# Antibody substitutions against the UPF0235 protein CVT80_05070

The target, CVT80_05070 from Alphaproteobacteria: MAARPRVSAEFDPAPFLDGTPFAVRATPRAGAEALRCEPGPPPVLHVRVTAPPDAGRANAAVVALLARALGVPKTRLELLRGGSGRDKLFRVRP

The starting antibody Fv: VH: EVQLVESGAEVKKPGSSVKVSCKASGYTLSSYYMHWVRQAPGQGLEWMGGIILKSGKTYYAQKFQGRVTITADESTSTAYMELSSLRSEDTAVYYCARYRLSEKDGKAVWGQGTTVTVSS VL: QSALTQPASVSGSLGQSVTISCTGTSSDVGDIFFVSWYQQHPGKAPNLMIYEDKRASGVSNRFSGSKSGNTASLTISGLQAEDEADYYCSSLQINLTSVFGGGTKLTVL

In silico complex, binder last:
């Protein structure tokens, strides 16, 4: 069995750290945790978590993965919109 | 209580520009997203663009790309919208509005509207 | 043009319920994302009523919003005369741009 990287080694967190809202598309009940960045103006972070689609548990798993990928404490992440859907808007508090 | 106060009505000639201001009361938090929406007489609402006040990042409707410039001065909690190369079709009421991004942002608020009339 | 389709008008009698729909109209539009509903009385600025499935502060519980697939709905129960107004949906897109529907005139009979 191959270990999945949780985040690509080429992922650059810097664009997501300036307090500007950014888009996340979450996939719950995935086979493994993963993050990829869809480039563009604006970039979209595609996040896969193994947690069930229950909003509380899925959101907690998404926050945990984002915090690790961005290198920030969970307490600096704010879910702005989309708490019960797969399309979410986040920001990192300065 | 947050209020948005817009600058006064304007009468403009085709080909000129107009710059409308929108001042928010109180101290502006970094999460405020300010939108500009216009409404021609007897017509619906049309989104023009917006700005994140803290970062200065802007977003524009494709229709207005290249003609509209949205700016802000965080120190005075004021946003500006400048529309260039005016045409008669640009006659409208121009609203600024604070979009509610988070439960913590307070209420969504609209300015009173600025009437811009473009005529020969 | 990124368009949200609303009926041009709907009507209902006092005390009845009405529903106003808002649908994304083409593959070039994409999904409707964060939908909001605005009420506008003549000569006034729009007023936020619903954002996603939540009521804005101070809005009567007679107003509710829902979304299924690419269609959002505003339901107004217990119609009152003051509900007679124009209603607009909007969608905040993932790229932080927005679009408005064409508006629906509600007439209370």
């Amino acid at each position: 069995m191959a270990a999945r990287p949780r985040v690509s080694a080429e992922f650059d967190p810097a664009p997501f750290l300036d307090g500007t809202p950014f888009a996340v598309r979450a996939t719950p009940r995935a086979g493994a945790e993963a993050l990829r960045c869809e480039p563009g103006p604006p970039p979209v972070l595609h996040v896969r978590v193994t947690a069930p689609p229950d909003a509380g548990r899925a959101n907690a798993a998404v926050v945990a993965l984002l915090a690790r990928a961005l290198g920030v404490p969970k307490t600096r992440l704010e879910l702005l919109r989309g708490g019960s859907g797969r399309d979410k808007l986040f920001r990192v508090r300065p | 209580e947050v209020q948005l106060v817009e600058s006064g009505a304007e009468v403009k000639k085709p080909g000129s520009s107009v710059k409308v201001s929108c001042k928010a009361s109180g101290y502006t938090l970094s999460s405020y997203y300010m939108h500009w929406v216009r409404q021609a007489p007897g017509q619906g609402l049309e989104w023009m663009g917006g700005i994140i006040l803290k970062s200065g990042k802007t977003y524009y409707a494709q229709k207005f790309q290249g003609r509209v410039t949205i700016t802000a001065d965080e120190s005075t909690s004021t946003a500006y919208m400048e529309l260039s190369s005016l045409r008669s079709e640009d006659t409208a009421v121009y609203y600024c509005a604070r979009y509610r991004l988070s439960e913590k942002d307070g209420k969504a608020v609209w300015g009173q509207g600025t009437t811009v009339t473009v005529s020969s | 043009q990124s368009a949200l389709t609303q009926p041009a008008s709907v009507s209902g009698s006092l005390g009845q319920s009405v529903t106003i729909s808002c649908t994304g109209t083409s593959s070039d539009v994409g999904d409707i994302f964060f939908v909001s509903w605005y009420q506008q009385h003549p000569g006034k600025a729009p007023n936020l009523m619903i954002y996603e499935d939540k009521r804005a502060s101070g809005v009567s519980n007679r107003f509710s919003g829902s979304k299924s697939g690419n269609t959002a709905s505003l339901t107004i129960s217990g119609l009152q005369a003051e509900d007679e107004a124009d209603y607009y949906c909007s969608s905040l897109q993932i790229n932080l741009t927005s679009v408005f529907g064409g508006g629906t005139k509600l007439t209370v009979l």

The site includes the target's strand from Glu78 to Arg81, the Gly82 loop and the strand carrying Asp87, Leu89 and Arg91. Target Pro21, Ala23, Pro42 and Val44 add nonpolar surface. Numbering is sequential along each chain.

Every structure here is predicted, and every binding outcome is inferred from those models without measurement. Each round modifies the parent sequence, the best design so far, and substitutions carry forward only when the variant improves on it.

## Round 1: heavy-chain K57R + light-chain D53T

Q: Heavy-chain Lys57 forms a salt bridge with target Asp18 and rests against Thr20; light-chain Asp53 has no consistent partner. Should K57R + D53T bind less or more avidly than the parent sequence?

A: Less avidly, by prediction. No reliable pose emerges. Arginine keeps the charge, so its broader tip may fit poorly, but D53T could also be responsible.

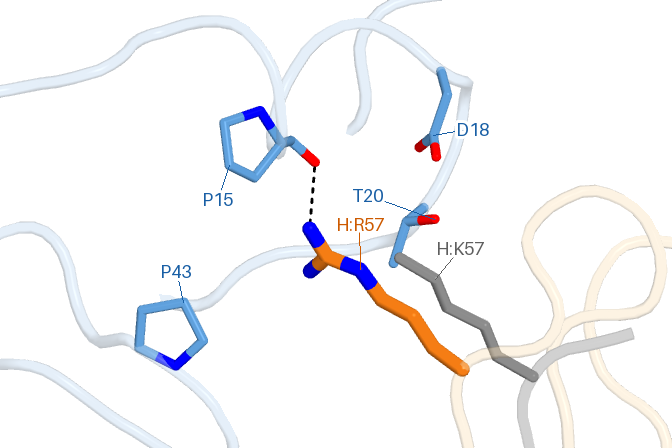
Heavy-chain K57R, with the old side chain gray, the new one orange and target Pro15, Asp18, Thr20 and Pro43 blue. Only one of the repeated predictions is pictured each time, with dashes for its possible hydrogen bonds; the discussion ignores those that don't recur across predictions.

## Round 2: heavy-chain L101W

Q: Heavy-chain Leu101 makes a backbone hydrogen bond with target Arg81. What is the verdict on L101W: tighter, looser or the same?

A: Much looser in the model, with the antibody's placement uncertain. The bulky indole may keep the backbone from approaching the target strand.

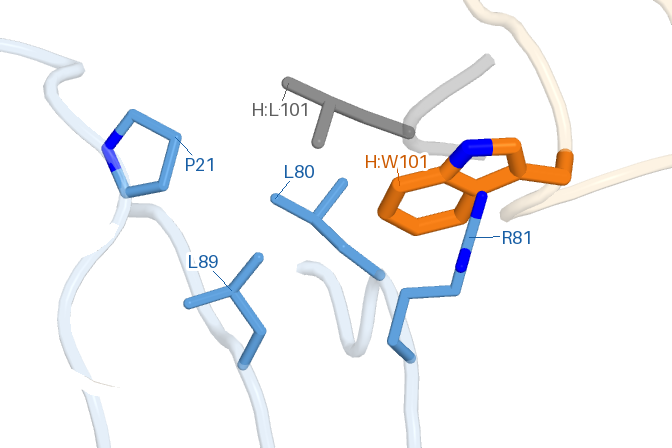
Heavy-chain L101W overlaid on the parent pose, with target Pro21, Leu80, Arg81 and Leu89.

## Round 3: light-chain I94Y + L96G

Q: Light-chain Ile94 contacts target Ala23 and Val44, while light-chain Leu96 lies against target Pro21 and Leu89. Is I94Y + L96G an upgrade?

A: No, it is a large predicted downgrade, without a dependable pose. Tyrosine may crowd this nonpolar patch while glycine leaves a gap, but their effects cannot be separated.

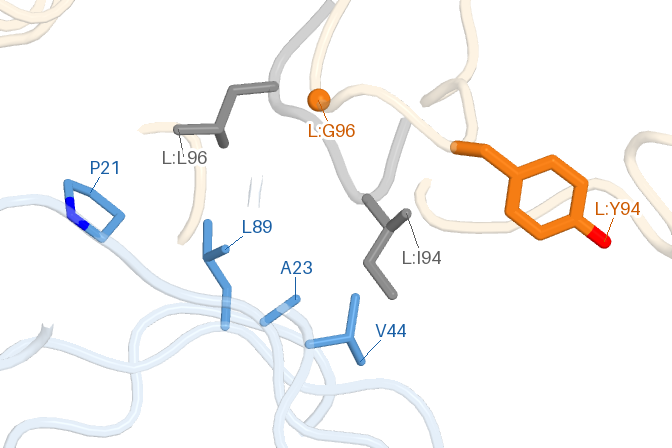
Light-chain I94Y + L96G overlaid on the parent pose, with target Pro21, Ala23, Val44 and Leu89.

## Round 4: heavy-chain Y59H

Q: Heavy-chain Tyr59 only grazes target Thr20. What is Y59H likely to do to binding?

A: It is predicted to diminish it greatly, and the pose becomes uncertain. So slight a contact does not explain the loss; tyrosine may support the neighbouring antibody loops.

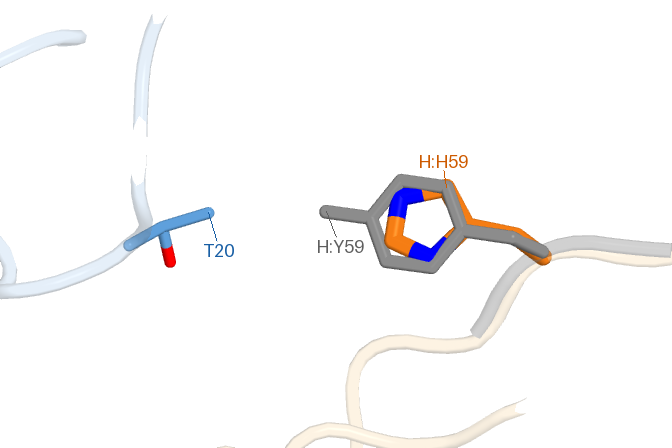
Heavy-chain Y59H overlaid on the parent pose, beside target Thr20.

## Round 5: light-chain F34Y

Q: Light-chain Phe34 nestles against target Arg81, Gly82, Lys88 and Leu89. How would you summarise the consequence of F34Y?

A: Reduced predicted binding. The new contacts are unresolved, but a ring so closely surrounded may have little room for an added hydroxyl.

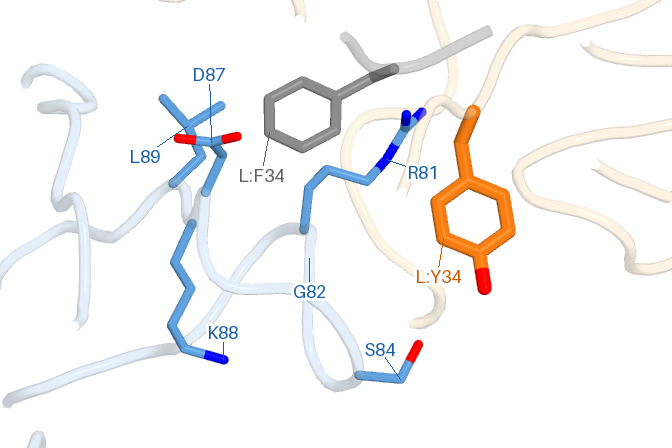
Light-chain F34Y overlaid on the parent pose, among target Arg81, Gly82, Asp87, Lys88 and Leu89.

## Round 6: heavy-chain S31G + L101Q

Q: Heavy-chain Ser31 brushes target Arg91, and heavy-chain Leu101 has its backbone bond to target Arg81. Should S31G + L101Q bind less or more avidly?

A: Far less avidly, the model suggests, and it gives no trustworthy pose. Glycine may loosen its loop, or polar glutamine may replace leucine poorly.

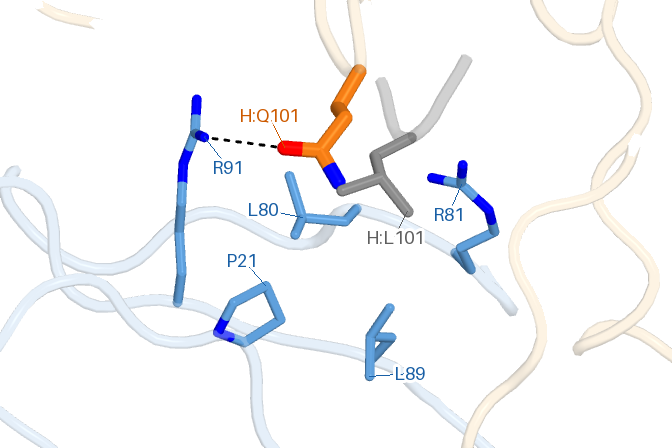
Heavy-chain L101Q with target Pro21, Leu80, Arg81, Leu89 and Arg91.

## Round 7: heavy-chain Y99Q + L101E + light-chain I94H + L96F

Q: Heavy-chain Tyr99 skims target Arg81, to which heavy-chain Leu101 hydrogen-bonds. Light-chain Ile94 and Leu96 cover target Pro21, Ala23, Val44 and Leu89. Is binding tighter, looser or the same with Y99Q + L101E + I94H + L96F?

A: Far looser, as computed, with no settled placement. Putting charged or ring-shaped side chains at three aliphatic positions may disrupt packing, though no single substitution can be blamed.

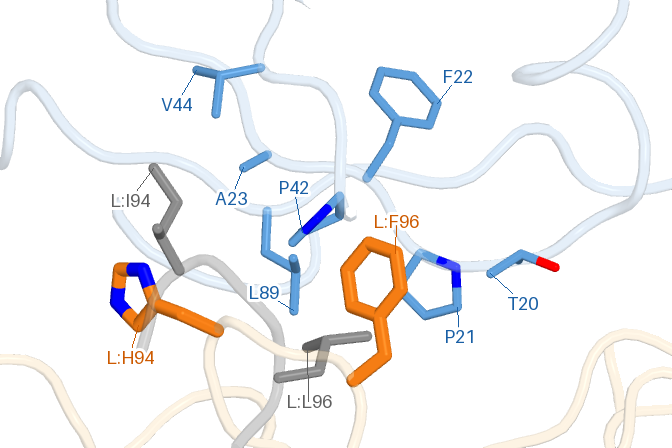
Light-chain I94H + L96F with target Pro21, Ala23, Pro42, Val44 and Leu89.

## Round 8: heavy-chain Y99F

Q: Heavy-chain Tyr99 makes marginal contact with target Arg81. Is Y99F an upgrade over the parent sequence?

A: No, the prediction is a steep downgrade, and the pose is unreliable. Only the hydroxyl is removed, which suggests that an oxygen near the arginine's positive charge is useful.

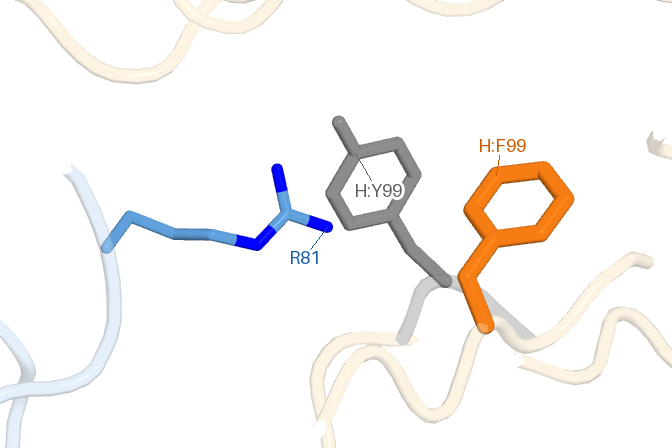
Heavy-chain Y99F overlaid on the parent pose, beside target Arg81.

## Round 9: heavy-chain Y99D

Q: Heavy-chain Tyr99 again starts just within reach of target Arg81. What is Y99D likely to do to binding?

A: It is expected to enhance it greatly. Heavy-chain Asp99 forms a salt bridge with target Arg81, and light-chain Glu52 gains a hydrogen bond to the target's Gly82 backbone. A carboxylate probably complements arginine better than the neutral side chains do. This variant becomes the parent sequence.

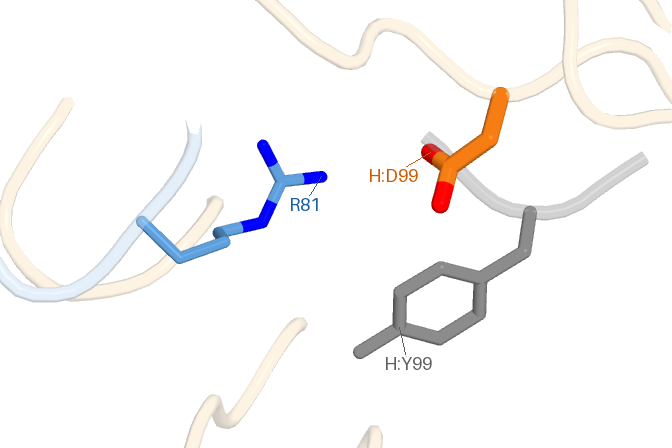
Heavy-chain Y99D beside target Arg81.

## Round 10: light-chain F34Y + E52Q

Q: Light-chain Phe34 now contacts target Arg81, Gly82, Asp87, Lys88 and Leu89. Light-chain Glu52 touches target Arg81 and bonds to the Gly82 backbone. Summarise the effect of F34Y + E52Q.

A: Reduced binding is predicted, and the pose shifts. The tyrosine retains only target Arg81, while the glutamine bonds to the target's Leu80 backbone. New contacts with target Gly19 and Arg93 apparently cannot offset losses that include the heavy-chain Asp99 salt bridge.

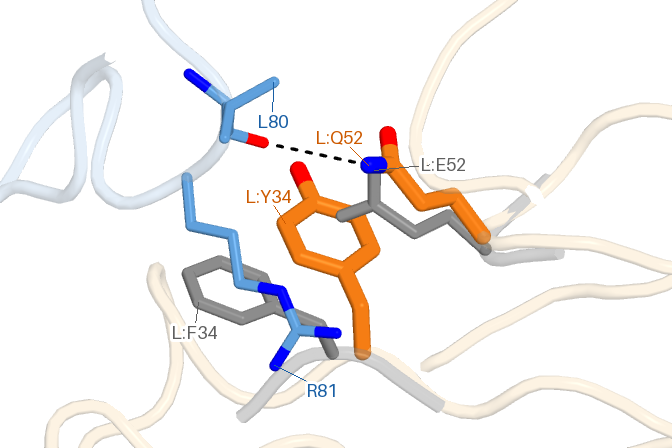
Light-chain F34Y + E52Q near target Leu80 and Arg81, with the parent overlaid on the new pose.

## Round 11: light-chain I94L

Q: Light-chain Ile94 sits against target Ala23 and Pro42. Should I94L bind less or more avidly?

A: About equally avidly in the model, so the parent sequence stays. Leucine keeps target Ala23 and exchanges Pro42 for Asp87. Either aliphatic shape seems to suit this spot.

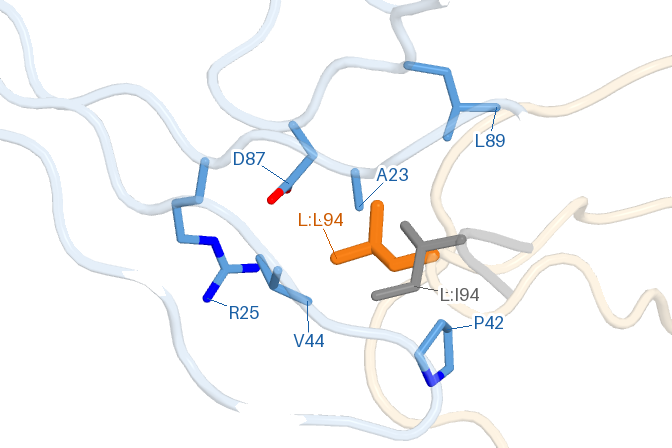
Light-chain I94L with target Ala23, Pro42, Val44 and Asp87.

## Round 12: heavy-chain L101I + light-chain D53T

Q: Heavy-chain Leu101 leans on target Leu80 and makes a backbone bond with Arg81; light-chain Asp53 lacks a stable contact. What is the verdict on L101I + D53T: tighter, looser or the same?

A: Much looser, by prediction. Isoleucine still meets target Leu80, but the backbone bond and the heavy-chain Asp99 salt bridge disappear. Light-chain aromatic packing thins, and heavy-chain Asp105 approaches the like-charged target Glu78. Branching next to the backbone may distort the loop, although D53T is not excluded.

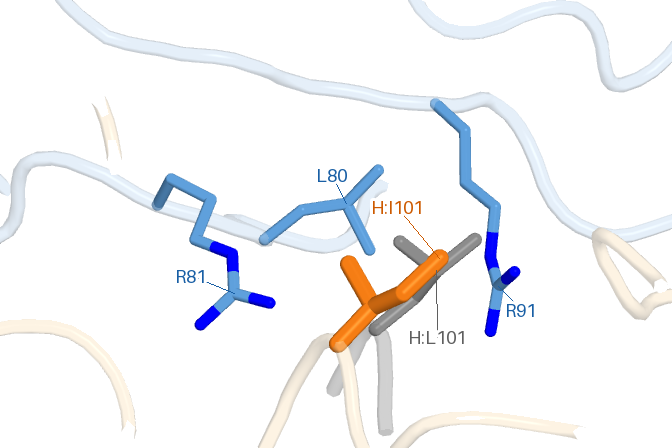
Heavy-chain L101I with target Leu80, Arg81 and Arg91.

## Round 13: heavy-chain D105S + light-chain L96R

Q: Heavy-chain Asp105 forms a salt bridge with target Arg91, and light-chain Leu96 covers target Pro21 and Leu89. Is D105S + L96R an upgrade?

A: No, it is a major computed downgrade with no credible pose. Removing a charge pair and placing arginine on nonpolar surface could both contribute.

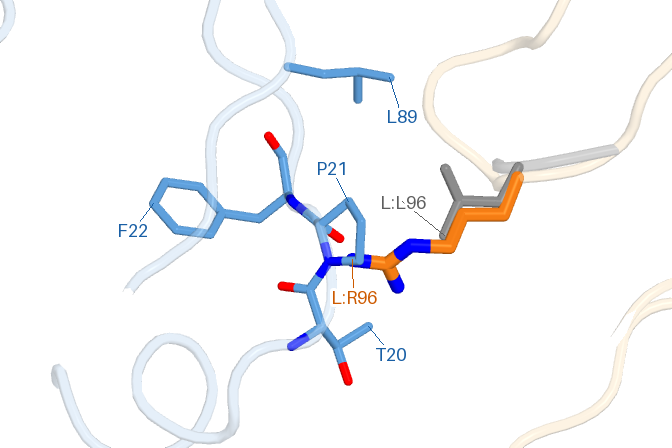
Light-chain L96R overlaid on the parent pose, with target Thr20, Pro21, Phe22 and Leu89.

## Round 14: heavy-chain I52F + light-chain G30E + D53T + N95S

Q: Heavy-chain Ile52 contacts target Pro21, and light-chain Asn95 contacts target Pro42. Light-chain Gly30 and Asp53 have no regular partners. What is I52F + G30E + D53T + N95S likely to do?

A: Diminish binding, according to the model. Phenylalanine adds target Thr20, serine hardly reaches Pro42, and the other two remain unengaged. The heavy-chain Asp99 salt bridge and some light-chain Phe34 packing are lost, which may explain the decline without identifying the responsible substitution.

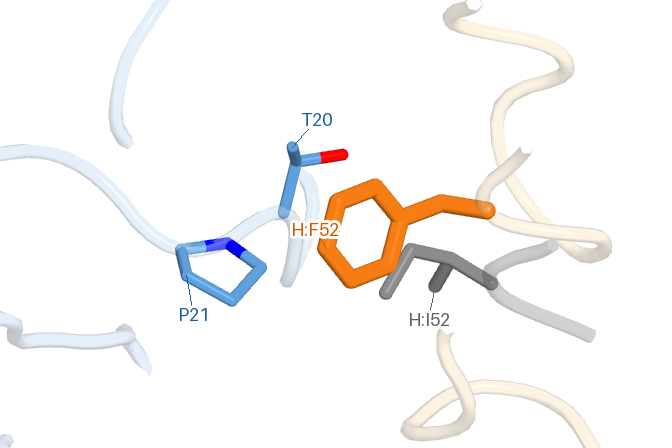
Heavy-chain I52F beside target Thr20 and Pro21.

## Round 15: heavy-chain I52F + K54V

Q: Heavy-chain Ile52 rests on target Pro21, while heavy-chain Lys54 grazes target Pro94. Summarise the consequence of I52F + K54V.

A: Essentially unaltered predicted binding, so neither is kept. Phenylalanine covers target Thr20 and Pro21, and valine reaches Gly19. Light-chain Leu96, however, loses target Pro21 and Leu89, perhaps cancelling the gains.

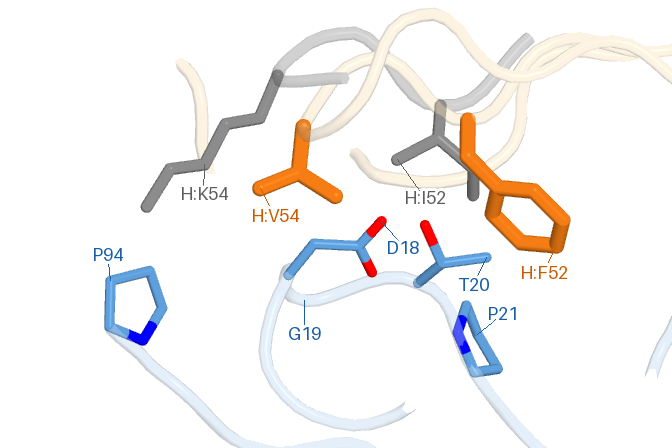
Heavy-chain I52F + K54V with target Gly19, Thr20, Pro21 and Pro94.

## Round 16: heavy-chain S31D + D99E + S102N + light-chain I94L

Q: Heavy-chain Ser31 makes a backbone bond with target Arg91, and heavy-chain Asp99 pairs with target Arg81. Heavy-chain Ser102 skims target Glu78, Leu80 and Arg91; light-chain Ile94 contacts target Ala23 and Pro42. Should S31D + D99E + S102N + I94L bind less or more avidly?

A: More avidly, by prediction, and all four enter the parent sequence. Heavy-chain Asp31 takes over the salt bridge to target Arg91 from heavy-chain Asp105. The glutamate preserves the bridge to target Arg81, the asparagine bonds to Glu78 and lies against Leu80, and the leucine retains Ala23. Light-chain Asp53 also gains a hydrogen bond to target Ser84. The added polar contacts probably help, but this round isolates none of them.

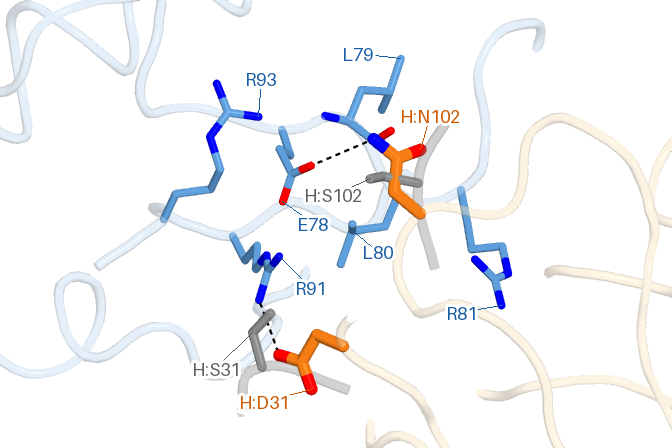
Heavy-chain S31D + S102N with target Glu78, Leu80, Arg81 and Arg91.

## Round 17: heavy-chain I52L + E103D

Q: Heavy-chain Ile52 contacts target Pro21, and heavy-chain Glu103 brushes target Leu80 and Arg81. Is binding tighter, looser or the same with I52L + E103D?

A: Tighter in the model, and both carry forward. Leucine only grazes target Thr20 and Pro21, and aspartate scarcely reaches Arg81. Light-chain Leu96 also loses target Leu89. These contacts do not explain the gain.

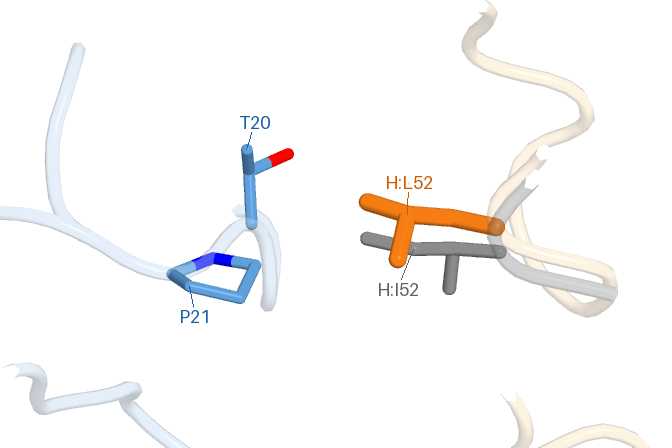
Heavy-chain I52L beside target Thr20 and Pro21.

## Round 18: heavy-chain N102S

Q: Heavy-chain Asn102 hydrogen-bonds to target Glu78 and rests against Leu80. Is N102S an upgrade?

A: No, it is a predicted downgrade, so asparagine stays. Serine makes only glancing contacts with target Glu78, Leu80 and Arg81. Heavy-chain Arg100 gains a backbone bond to target Arg81, while light-chain Glu52 loses its packing there. This isolated reversal suggests that the longer amide reaches the target strand better than a short hydroxyl side chain.

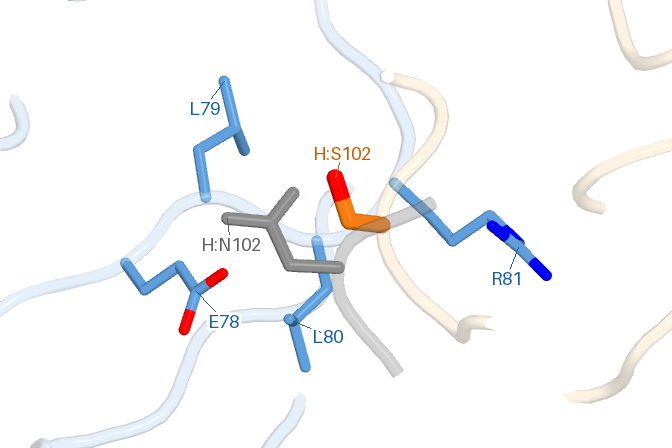
Heavy-chain N102S with target Glu78, Leu79, Leu80 and Arg81.

## The overall best design

The round 17 variant ranks highest and is predicted to bind far better than the start. It carries heavy-chain S31D + I52L + Y99E + S102N + E103D and light-chain I94L.

Its sequence: VH: EVQLVESGAEVKKPGSSVKVSCKASGYTLSDYYMHWVRQAPGQGLEWMGGILLKSGKTYYAQKFQGRVTITADESTSTAYMELSSLRSEDTAVYYCARERLNDKDGKAVWGQGTTVTVSS VL: QSALTQPASVSGSLGQSVTISCTGTSSDVGDIFFVSWYQQHPGKAPNLMIYEDKRASGVSNRFSGSKSGNTASLTISGLQAEDEADYYCSSLQLNLTSVFGGGTKLTVL

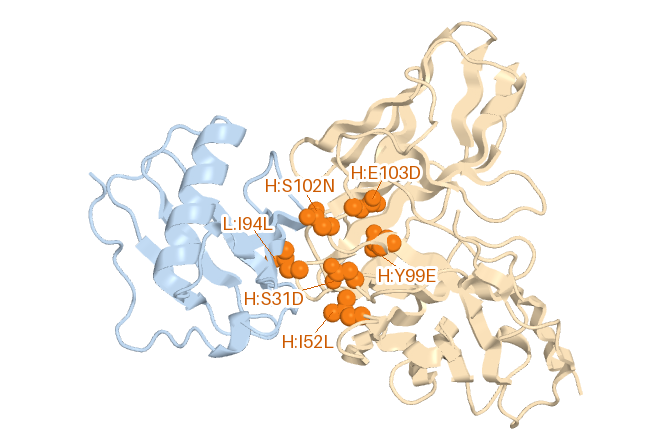
The whole final complex, with the target pale blue, the antibody pale orange and side chains that differ from the start as orange spheres.

## What this target wants from a binder

The predictions favor an interface built around target Arg81. They call for an acidic side chain at heavy-chain 99, leucine with an intact backbone bond at heavy-chain 101, and phenylalanine at light-chain 34, with light-chain Glu52 bonding to target Gly82.

Nearby, they favor heavy-chain Asn102 against target Glu78 and Leu80. Heavy-chain Asp31 pairs with target Arg91, although it also lies near the negative Glu78 and was never tested alone. The target's nonpolar patch suits isoleucine or leucine at light-chain 94 and leucine at light-chain 96.

The models disfavor tryptophan at heavy-chain 101, histidine at heavy-chain 59, phenylalanine at heavy-chain 99 and tyrosine at light-chain 34. Combined substitutions also caution against other replacements of heavy-chain Leu101 or light-chain Leu96. Above all, the predictions favor preserving the salt bridge to target Arg81, since extra contacts at the rim never make up for its loss in this series.